The binder covers a patch of the bacillithiol system redox-active protein YtxJ, from a Planctomycetota bacterium, where a helix with several small side chains lies beside a loop bearing a histidine and a tryptophan. The binder, a 93-residue miniprotein, meets this surface with its second and third helices. All structures and effects on binding described here are a computer model's plausible estimates, and none has been measured.

Target sequence: MSSTAITNETALREWISSDEPRWLFKHSNACGISTAAFDAYHEHLQVHPEQPSAHLVIQTHRPLSNLTAEILGRVHQSPQLFLIRGGEVLWTATHWSISAAAMASAWDAHAA

Starting binder: SVEELIRLIEELIRALRRKRERARSSGSGSAAAREREGEYEAMIRYLERLRRRVRRREFNREEIKFGLRLMMEVLDEEGEREIIEGVEEVLRD

Predicted complex (target, then binder):
């Protein structure tokens, strides 16, 4: 299943607080770096559709992007990818560090 | 010029492909080697998309400068630095 778009605060809080590991991608749809990273994110999820995944689009949902930074205690970056469980960041990457290989390694190390 | 910008982007892609191959050869499957390889792949993917946008004249000078500065933070060899500086010079003109 593809990544779920998060478009409201309730969905964001529920996603972050779940006790099962899951992905959250902060995407800028006007940024070439973010577009390339988002493609790699989806390539990983095509191989691993069982891994719960969601994204938010910064341009249309800036308050959710700000709230994510507040809840997780991590300075905003774009693109930014989190592996989360129970409100805590297990692993994170930005810009060039977002790749299918990095996601596979992070999942194996922290969520498997 | 657009043509000069495209040539420099292509040169950067070739340099990054060489770095990706070196990371594959020396890393032997280590997590660090896979991470480095992934970073080069991400940069190549970005540059390939950028090249298409430049060919269509659908690009923003400041966006390109930002992406290059982020690449400079990761890249540590003089060859890539020279290519990136060349792109920045073309963008000033």

Each mutant is built on the current lead, initially the starting design, and compared with it. Replacements are always in the binder.

We begin with Gly67→Arg, at a third-helix position that only grazes the target's Ile33 and Trp96. The predicted effect is strongly negative, and no reliable binding arrangement emerges. Glycine probably lets the helix approach closely, leaving no room for arginine.

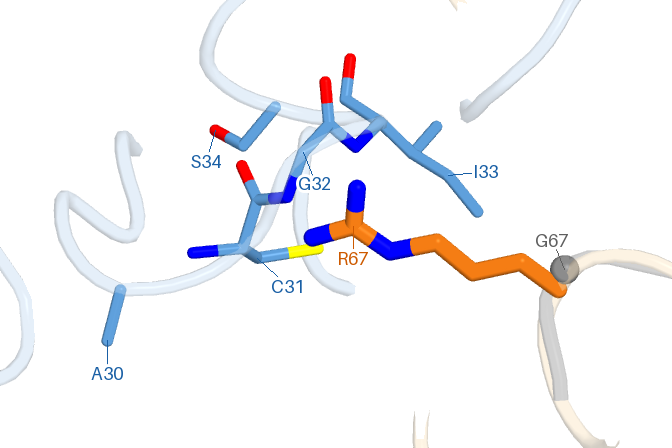
Gly67→Arg, overlaid on the earlier pose near target residues Ala30 to Ser34, with the old residue gray, the new one orange and the target blue. In every panel, a dashed line is a polar contact in that particular model; the text counts only contacts that most of the models share.

Glu39→Ile and Met43→Phe change two second-helix residues that rest against the target's Trp96; Glu39 also hydrogen-bonds to target Ser97. The modelled interface deteriorates sharply, and the binder's placement becomes uncertain. Stiffer side chains may fit poorly around the tryptophan, though either replacement could be responsible.

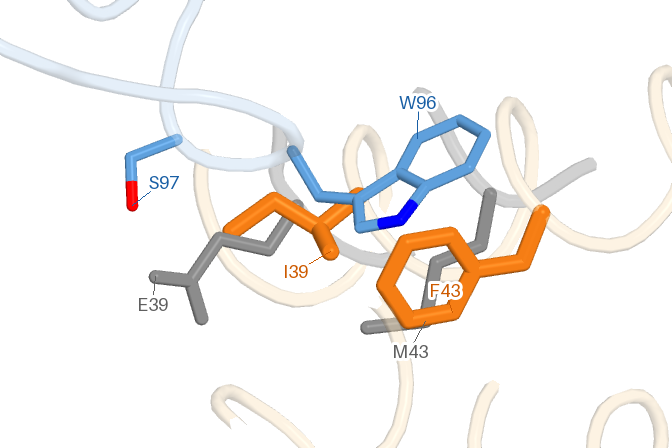
Glu39→Ile and Met43→Phe beside the target's Trp96 and Ser97.

Glu63→Asp shortens a third-helix side chain that hydrogen-bonds to the backbone of target Gly32. The modelled interface improves greatly, making this mutant the current lead. Aspartate keeps the bond and adds contact with target Cys31, although binder Glu39 loses its bond to Ser97. The shorter, less flexible side chain likely holds its carboxylate more snugly at the start of the target helix, where backbone NH groups welcome a negative charge.

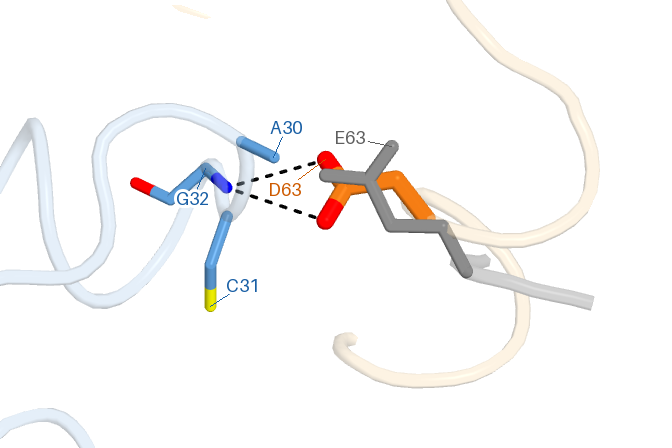
Glu63→Asp with target residues Ala30, Cys31 and Gly32.

Next, Met43→Ile is paired with Arg45→Thr. The methionine touches the target's Trp96, while the arginine lies across target Ala36 and Ala40 and forms a salt bridge with target Glu43. The predicted effect is negative. Isoleucine still reaches Trp96, but threonine merely brushes Ala36, so the missing salt bridge is a plausible cause.

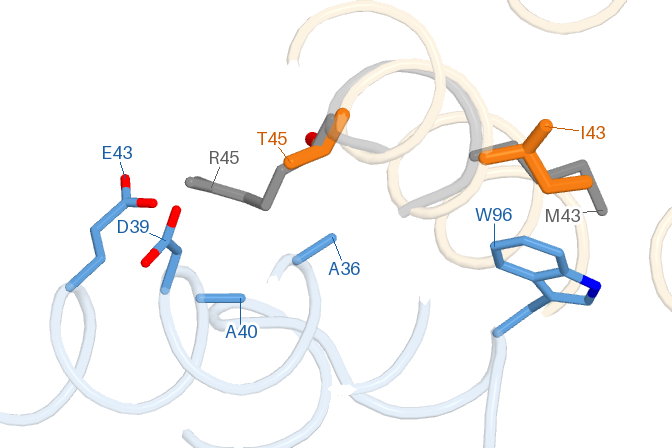
Arg45→Thr and Met43→Ile with the target's Ala36, Asp39, Ala40, Glu43 and Trp96.

Met43→Trp and Asp63→Ser alter the contact with target Trp96 and the one with target Cys31 and Gly32. The result is a large predicted loss, without a dependable model of the complex. Crowding by the new ring and removal of the carboxylate are both candidate explanations.

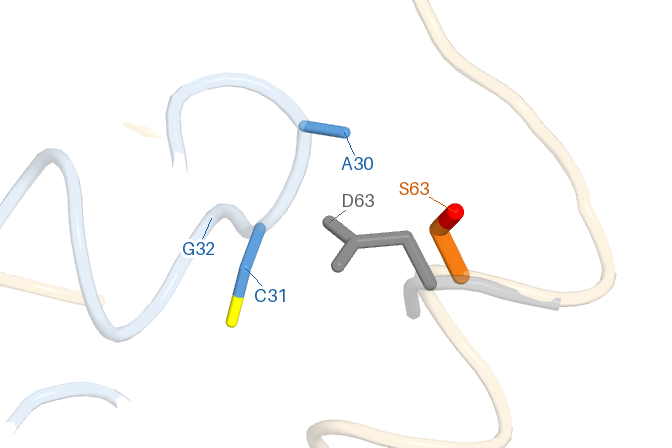
Asp63→Ser superimposed on the earlier pose, near the target's Ala30, Cys31 and Gly32.

Ile13→Leu, in the first helix and without steady target contact, accompanies Arg49→Gln, whose arginine touches target Ala36 and forms a salt bridge with target Asp39. The predicted effect is positive, and both replacements enter the current lead. Glutamine stays against Ala36 and hydrogen-bonds to its backbone and to Asp39, while Leu13 makes no lasting contact. A compact polar group may suit this spot better than a long charged one, but the leucine could contribute indirectly.

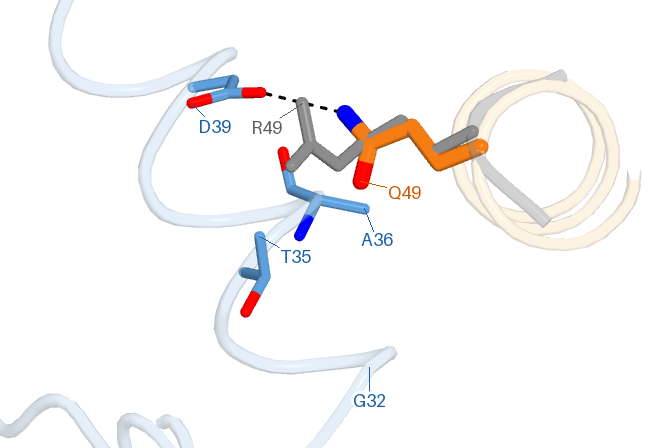
Arg49→Gln among target residues Gly32, Thr35, Ala36 and Asp39.

Glu39→Met removes the charge from a side chain resting on the target's Trp96. The modelled interface is essentially unchanged, so the lead stays. Methionine makes the same contact, suggesting that the carbon chain matters more here than the acid.

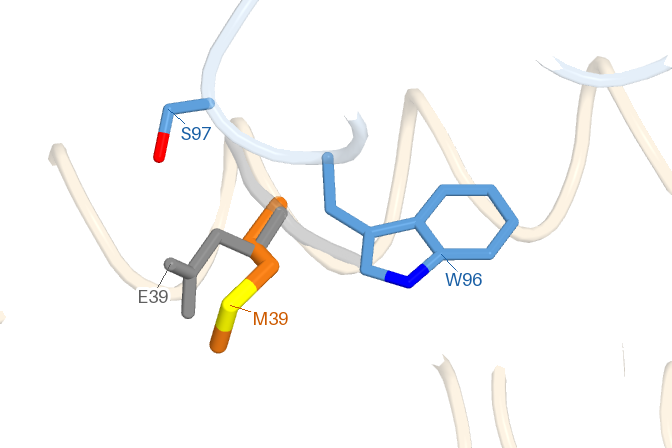
Glu39→Met next to the target's Trp96 and Ser97.

With Arg45→Asn, the residue that spans target Ala36 and Ala40 and pairs with target Glu43 is changed alone. The modelled interface deteriorates. Asparagine makes no steady contact, and binder Gln49 loses its bond to the Ala36 backbone. Arginine's reach and positive charge both appear useful along this helix.

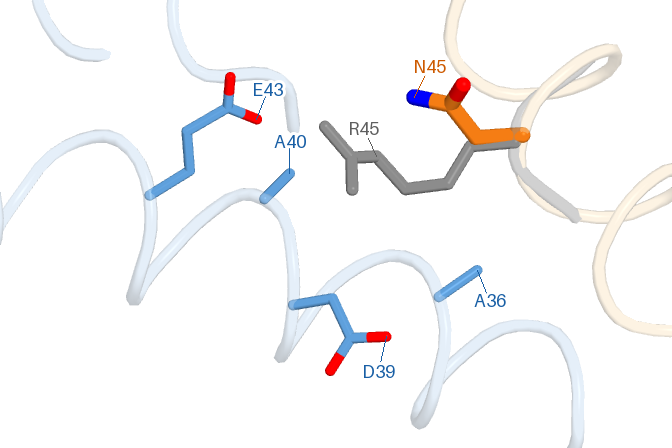
Arg45→Asn facing the target's Ala36, Asp39, Ala40 and Glu43.

Met43→His revisits the contact with target Trp96, together with Leu70→Val. This third-helix leucine touches target Ile33, His95 and Trp96, and its backbone hydrogen-bonds to Trp96. The predicted effect is very negative, leaving the binding geometry unresolved. Valine may be too short, or histidine a poor substitute for flexible, nonpolar methionine.

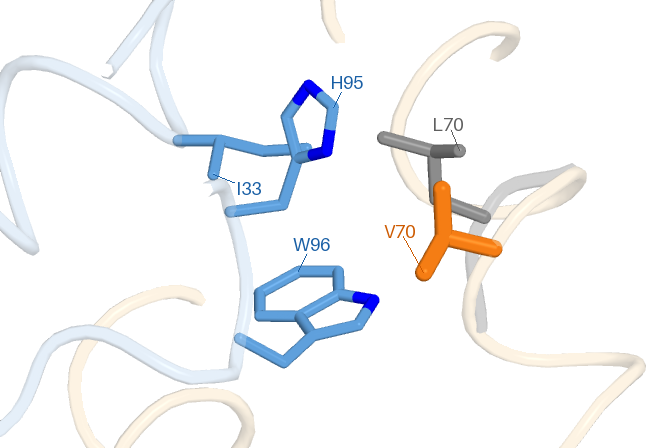
Leu70→Val placed on the earlier pose, with target Ile33, His95 and Trp96.

Ala42→Val enlarges a second-helix residue touching target Trp96, while Leu70→Lys changes the one against target Ile33, His95 and Trp96. Here the modelled interface improves, and the pair is carried into the current lead. Valine adds contacts with target Ala36 and Ser99, and lysine preserves all of leucine's interactions. Elsewhere in the binder, Glu39 regains its bond to Ser97, Phe66 reaches His95, and Arg45 shifts from target Ala40 to target Asp39. Valine may fill a gap while lysine's carbon chain stands in for leucine, but their contributions cannot be separated.

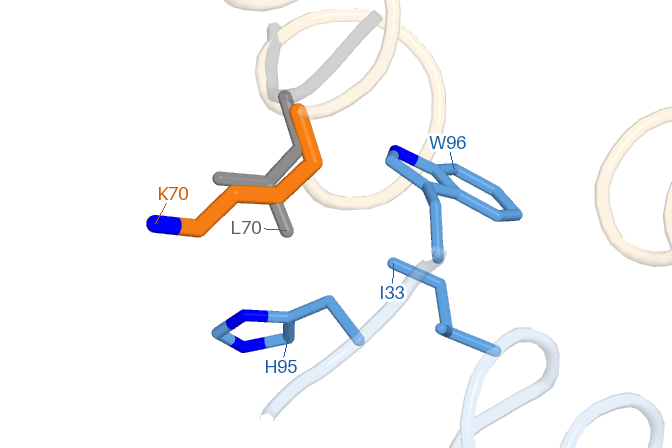
Leu70→Lys beside the target's Ile33, His95 and Trp96.

Lys70→Ser then trims the side chain that contacts target Ile33, His95 and Trp96. Its predicted effect is negative. Serine touches and hydrogen-bonds to Trp96 but misses the other two, and binder Phe66 parts from target Cys31 and His95. Length seems to help hold this cluster together.

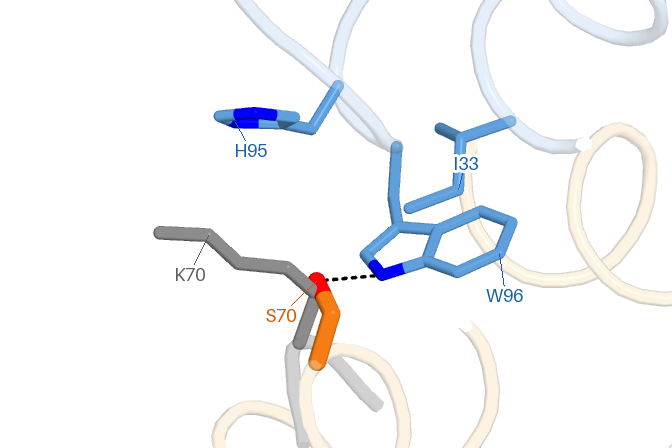
Lys70→Ser with target residues Ile33, His95 and Trp96.

Arg45→Phe replaces the residue touching target Ala36 and Asp39 and bridging to target Glu43, while Gly67→Ala adds a methyl group where the binder skims target Ile33 and Trp96. The modelled interface deteriorates. Phenylalanine covers Ala36 and Ala40 without a salt bridge, and alanine presses against Ile33 and Trp96. Meanwhile the binder's Tyr46, Gln49 and Phe66 lose touch with Ile33, Ala36 and Cys31, respectively. The lost charge may be costly, or the methyl may nudge the proteins apart.

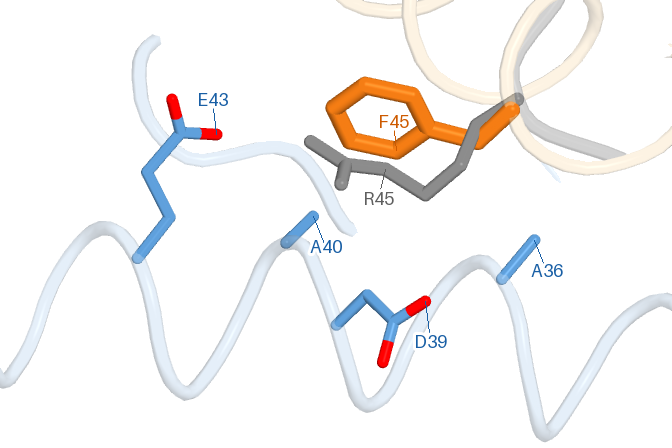
Arg45→Phe opposite the target's Ala36, Asp39, Ala40 and Glu43.

Asp63→Glu and Lys70→Arg each retain their charge, the first at target Cys31 and Gly32, the second at target Ile33, His95 and Trp96. The predicted effect of the pair is negative. Arginine reproduces lysine's contacts, whereas glutamate keeps the Gly32 bond but leaves Cys31. Binder Phe66 also loses Cys31 and His95, and Gln49 loses Ala36. This agrees with the earlier preference for aspartate, though arginine may share the blame.

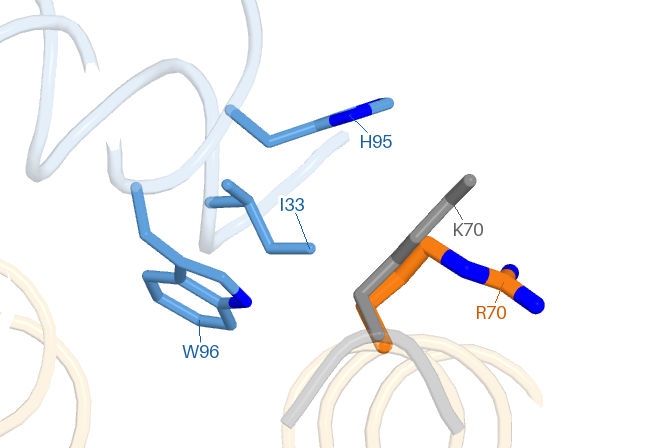
Lys70→Arg near the target's Ile33, His95 and Trp96.

Arg34→Pro changes a second-helix residue that just brushes target Ala101, and Glu39→Lys reverses the charge of one that touches target Trp96 and bonds to Ser97. The predicted effect is neutral, and neither is kept. Proline remains peripheral, and lysine lies against Trp96 and Ser97 without the hydrogen bond, again suggesting that charge matters little at binder position 39.

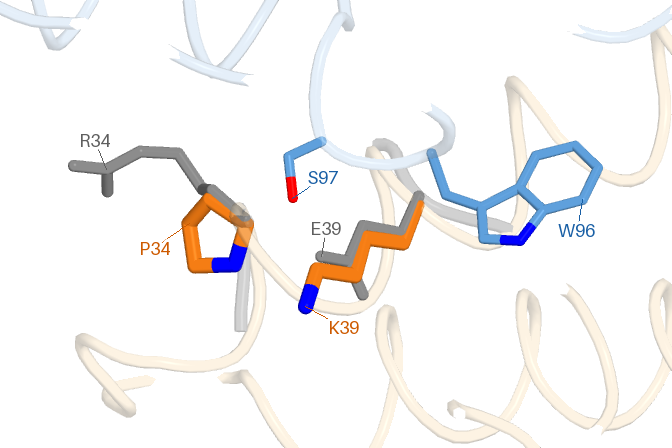
Glu39→Lys beside target Trp96 and Ser97, in the mutant that also carries Arg34→Pro.

Glu39→Met returns, now that the glutamate both touches target Trp96 and bonds to Ser97. It comes with Arg53→Lys, at a second-helix position grazing target Gly32 and Thr35. The modelled interface holds about level, and the lead is retained. Methionine keeps only Trp96, and lysine has no steady partner. Binder Glu35 gains contact with target Ala102 and a hydrogen bond to target Ser105, perhaps offsetting Val42's loss of Trp96 and Gln49's loss of Ala36.

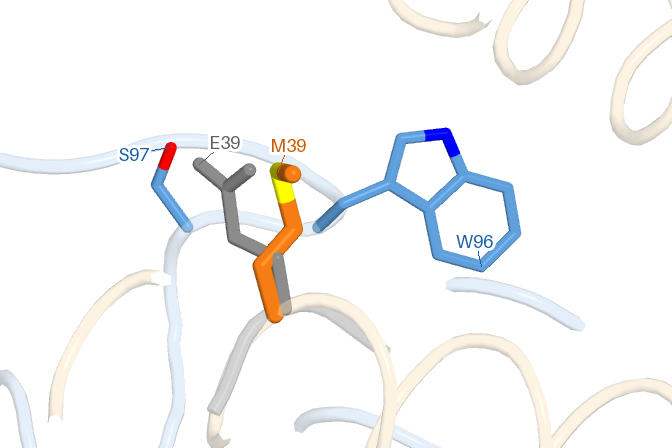
Glu39→Met with the target's Trp96 and Ser97.

Gly38→Ile, in the second helix just within reach of target Ser99, is combined with Met71→Trp, in the third helix against target Trp96. The modelled interface deteriorates severely, and no trustworthy arrangement is found. Both add bulk, and either could obstruct the target loop.

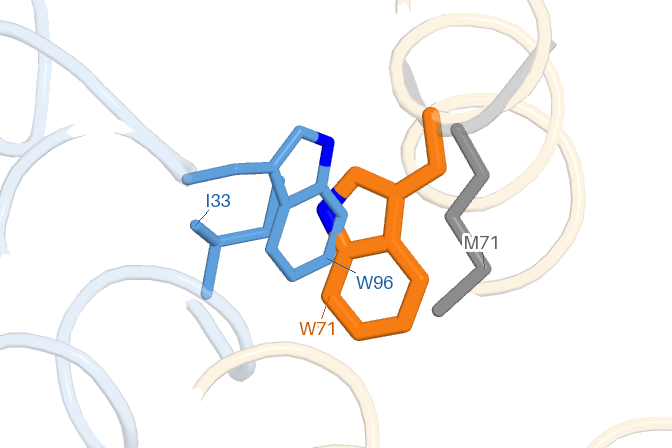
Met71→Trp overlaid on the earlier pose, near target Ile33 and Trp96.

Glu39→His changes the partner of target Trp96 and Ser97, while Gly67→Met fills the position skimming target Ile33 and Trp96. The predicted effect is strongly negative, with the binder's position left uncertain. Crowding at position 67 would match the arginine result, although histidine is not tested alone.

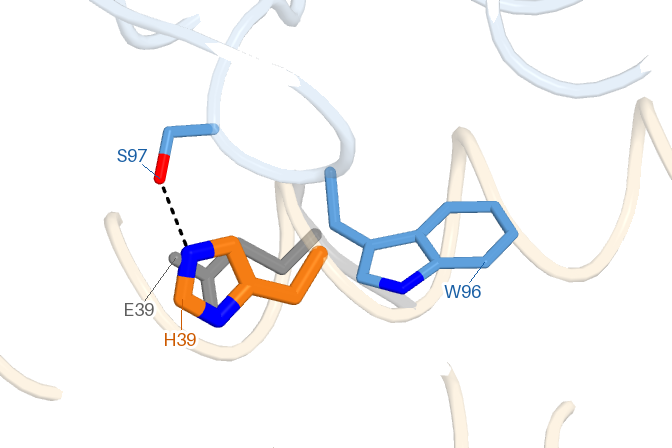
Glu39→His next to target residues Trp96 and Ser97.

The best design overall carries Ile13→Leu, Ala42→Val, Arg49→Gln, Glu63→Asp and Leu70→Lys. It is predicted to be far better than the start, and its interface is modelled with confidence.

Final binder: SVEELIRLIEELLRALRRKRERARSSGSGSAAAREREGEYEVMIRYLEQLRRRVRRREFNREDIKFGLRKMMEVLDEEGEREIIEGVEEVLRD

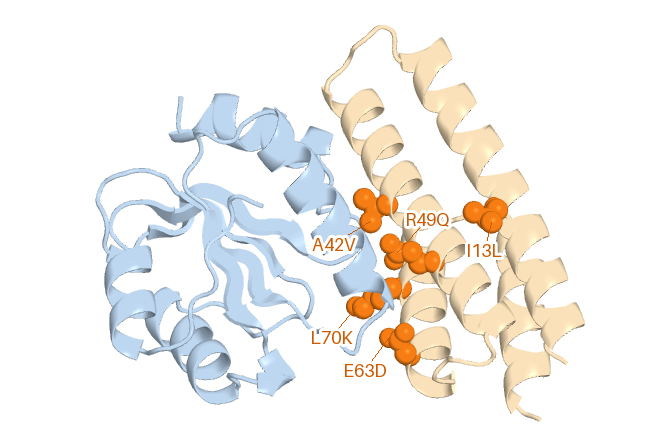
The whole final complex, with the target pale blue, the binder pale orange and the side chains that differ from the start as orange spheres.

The predictions favor a binder that surrounds the target's Trp96 with close-fitting side chains: Val42, Met43, Tyr46, Met71 and the long carbon chain of Lys70, whose backbone also bonds to it. Binder position 39 joins this group and tolerates glutamate, methionine or lysine. The binder's Tyr46 and Phe66, never varied, supply aromatic cover for target Ile33. Along the target helix, the predictions favor a short acid at binder position 63 for the Gly32 backbone, arginine at 45 to reach target Glu43, and probably glutamine at 49 for target Asp39.

They argue against enlarging binder Gly67, shortening Lys70 to serine, or giving up Arg45. Rings in place of binder Met43 or Met71 and bulk at Gly38 also look risky, although those replacements appear only in pairs.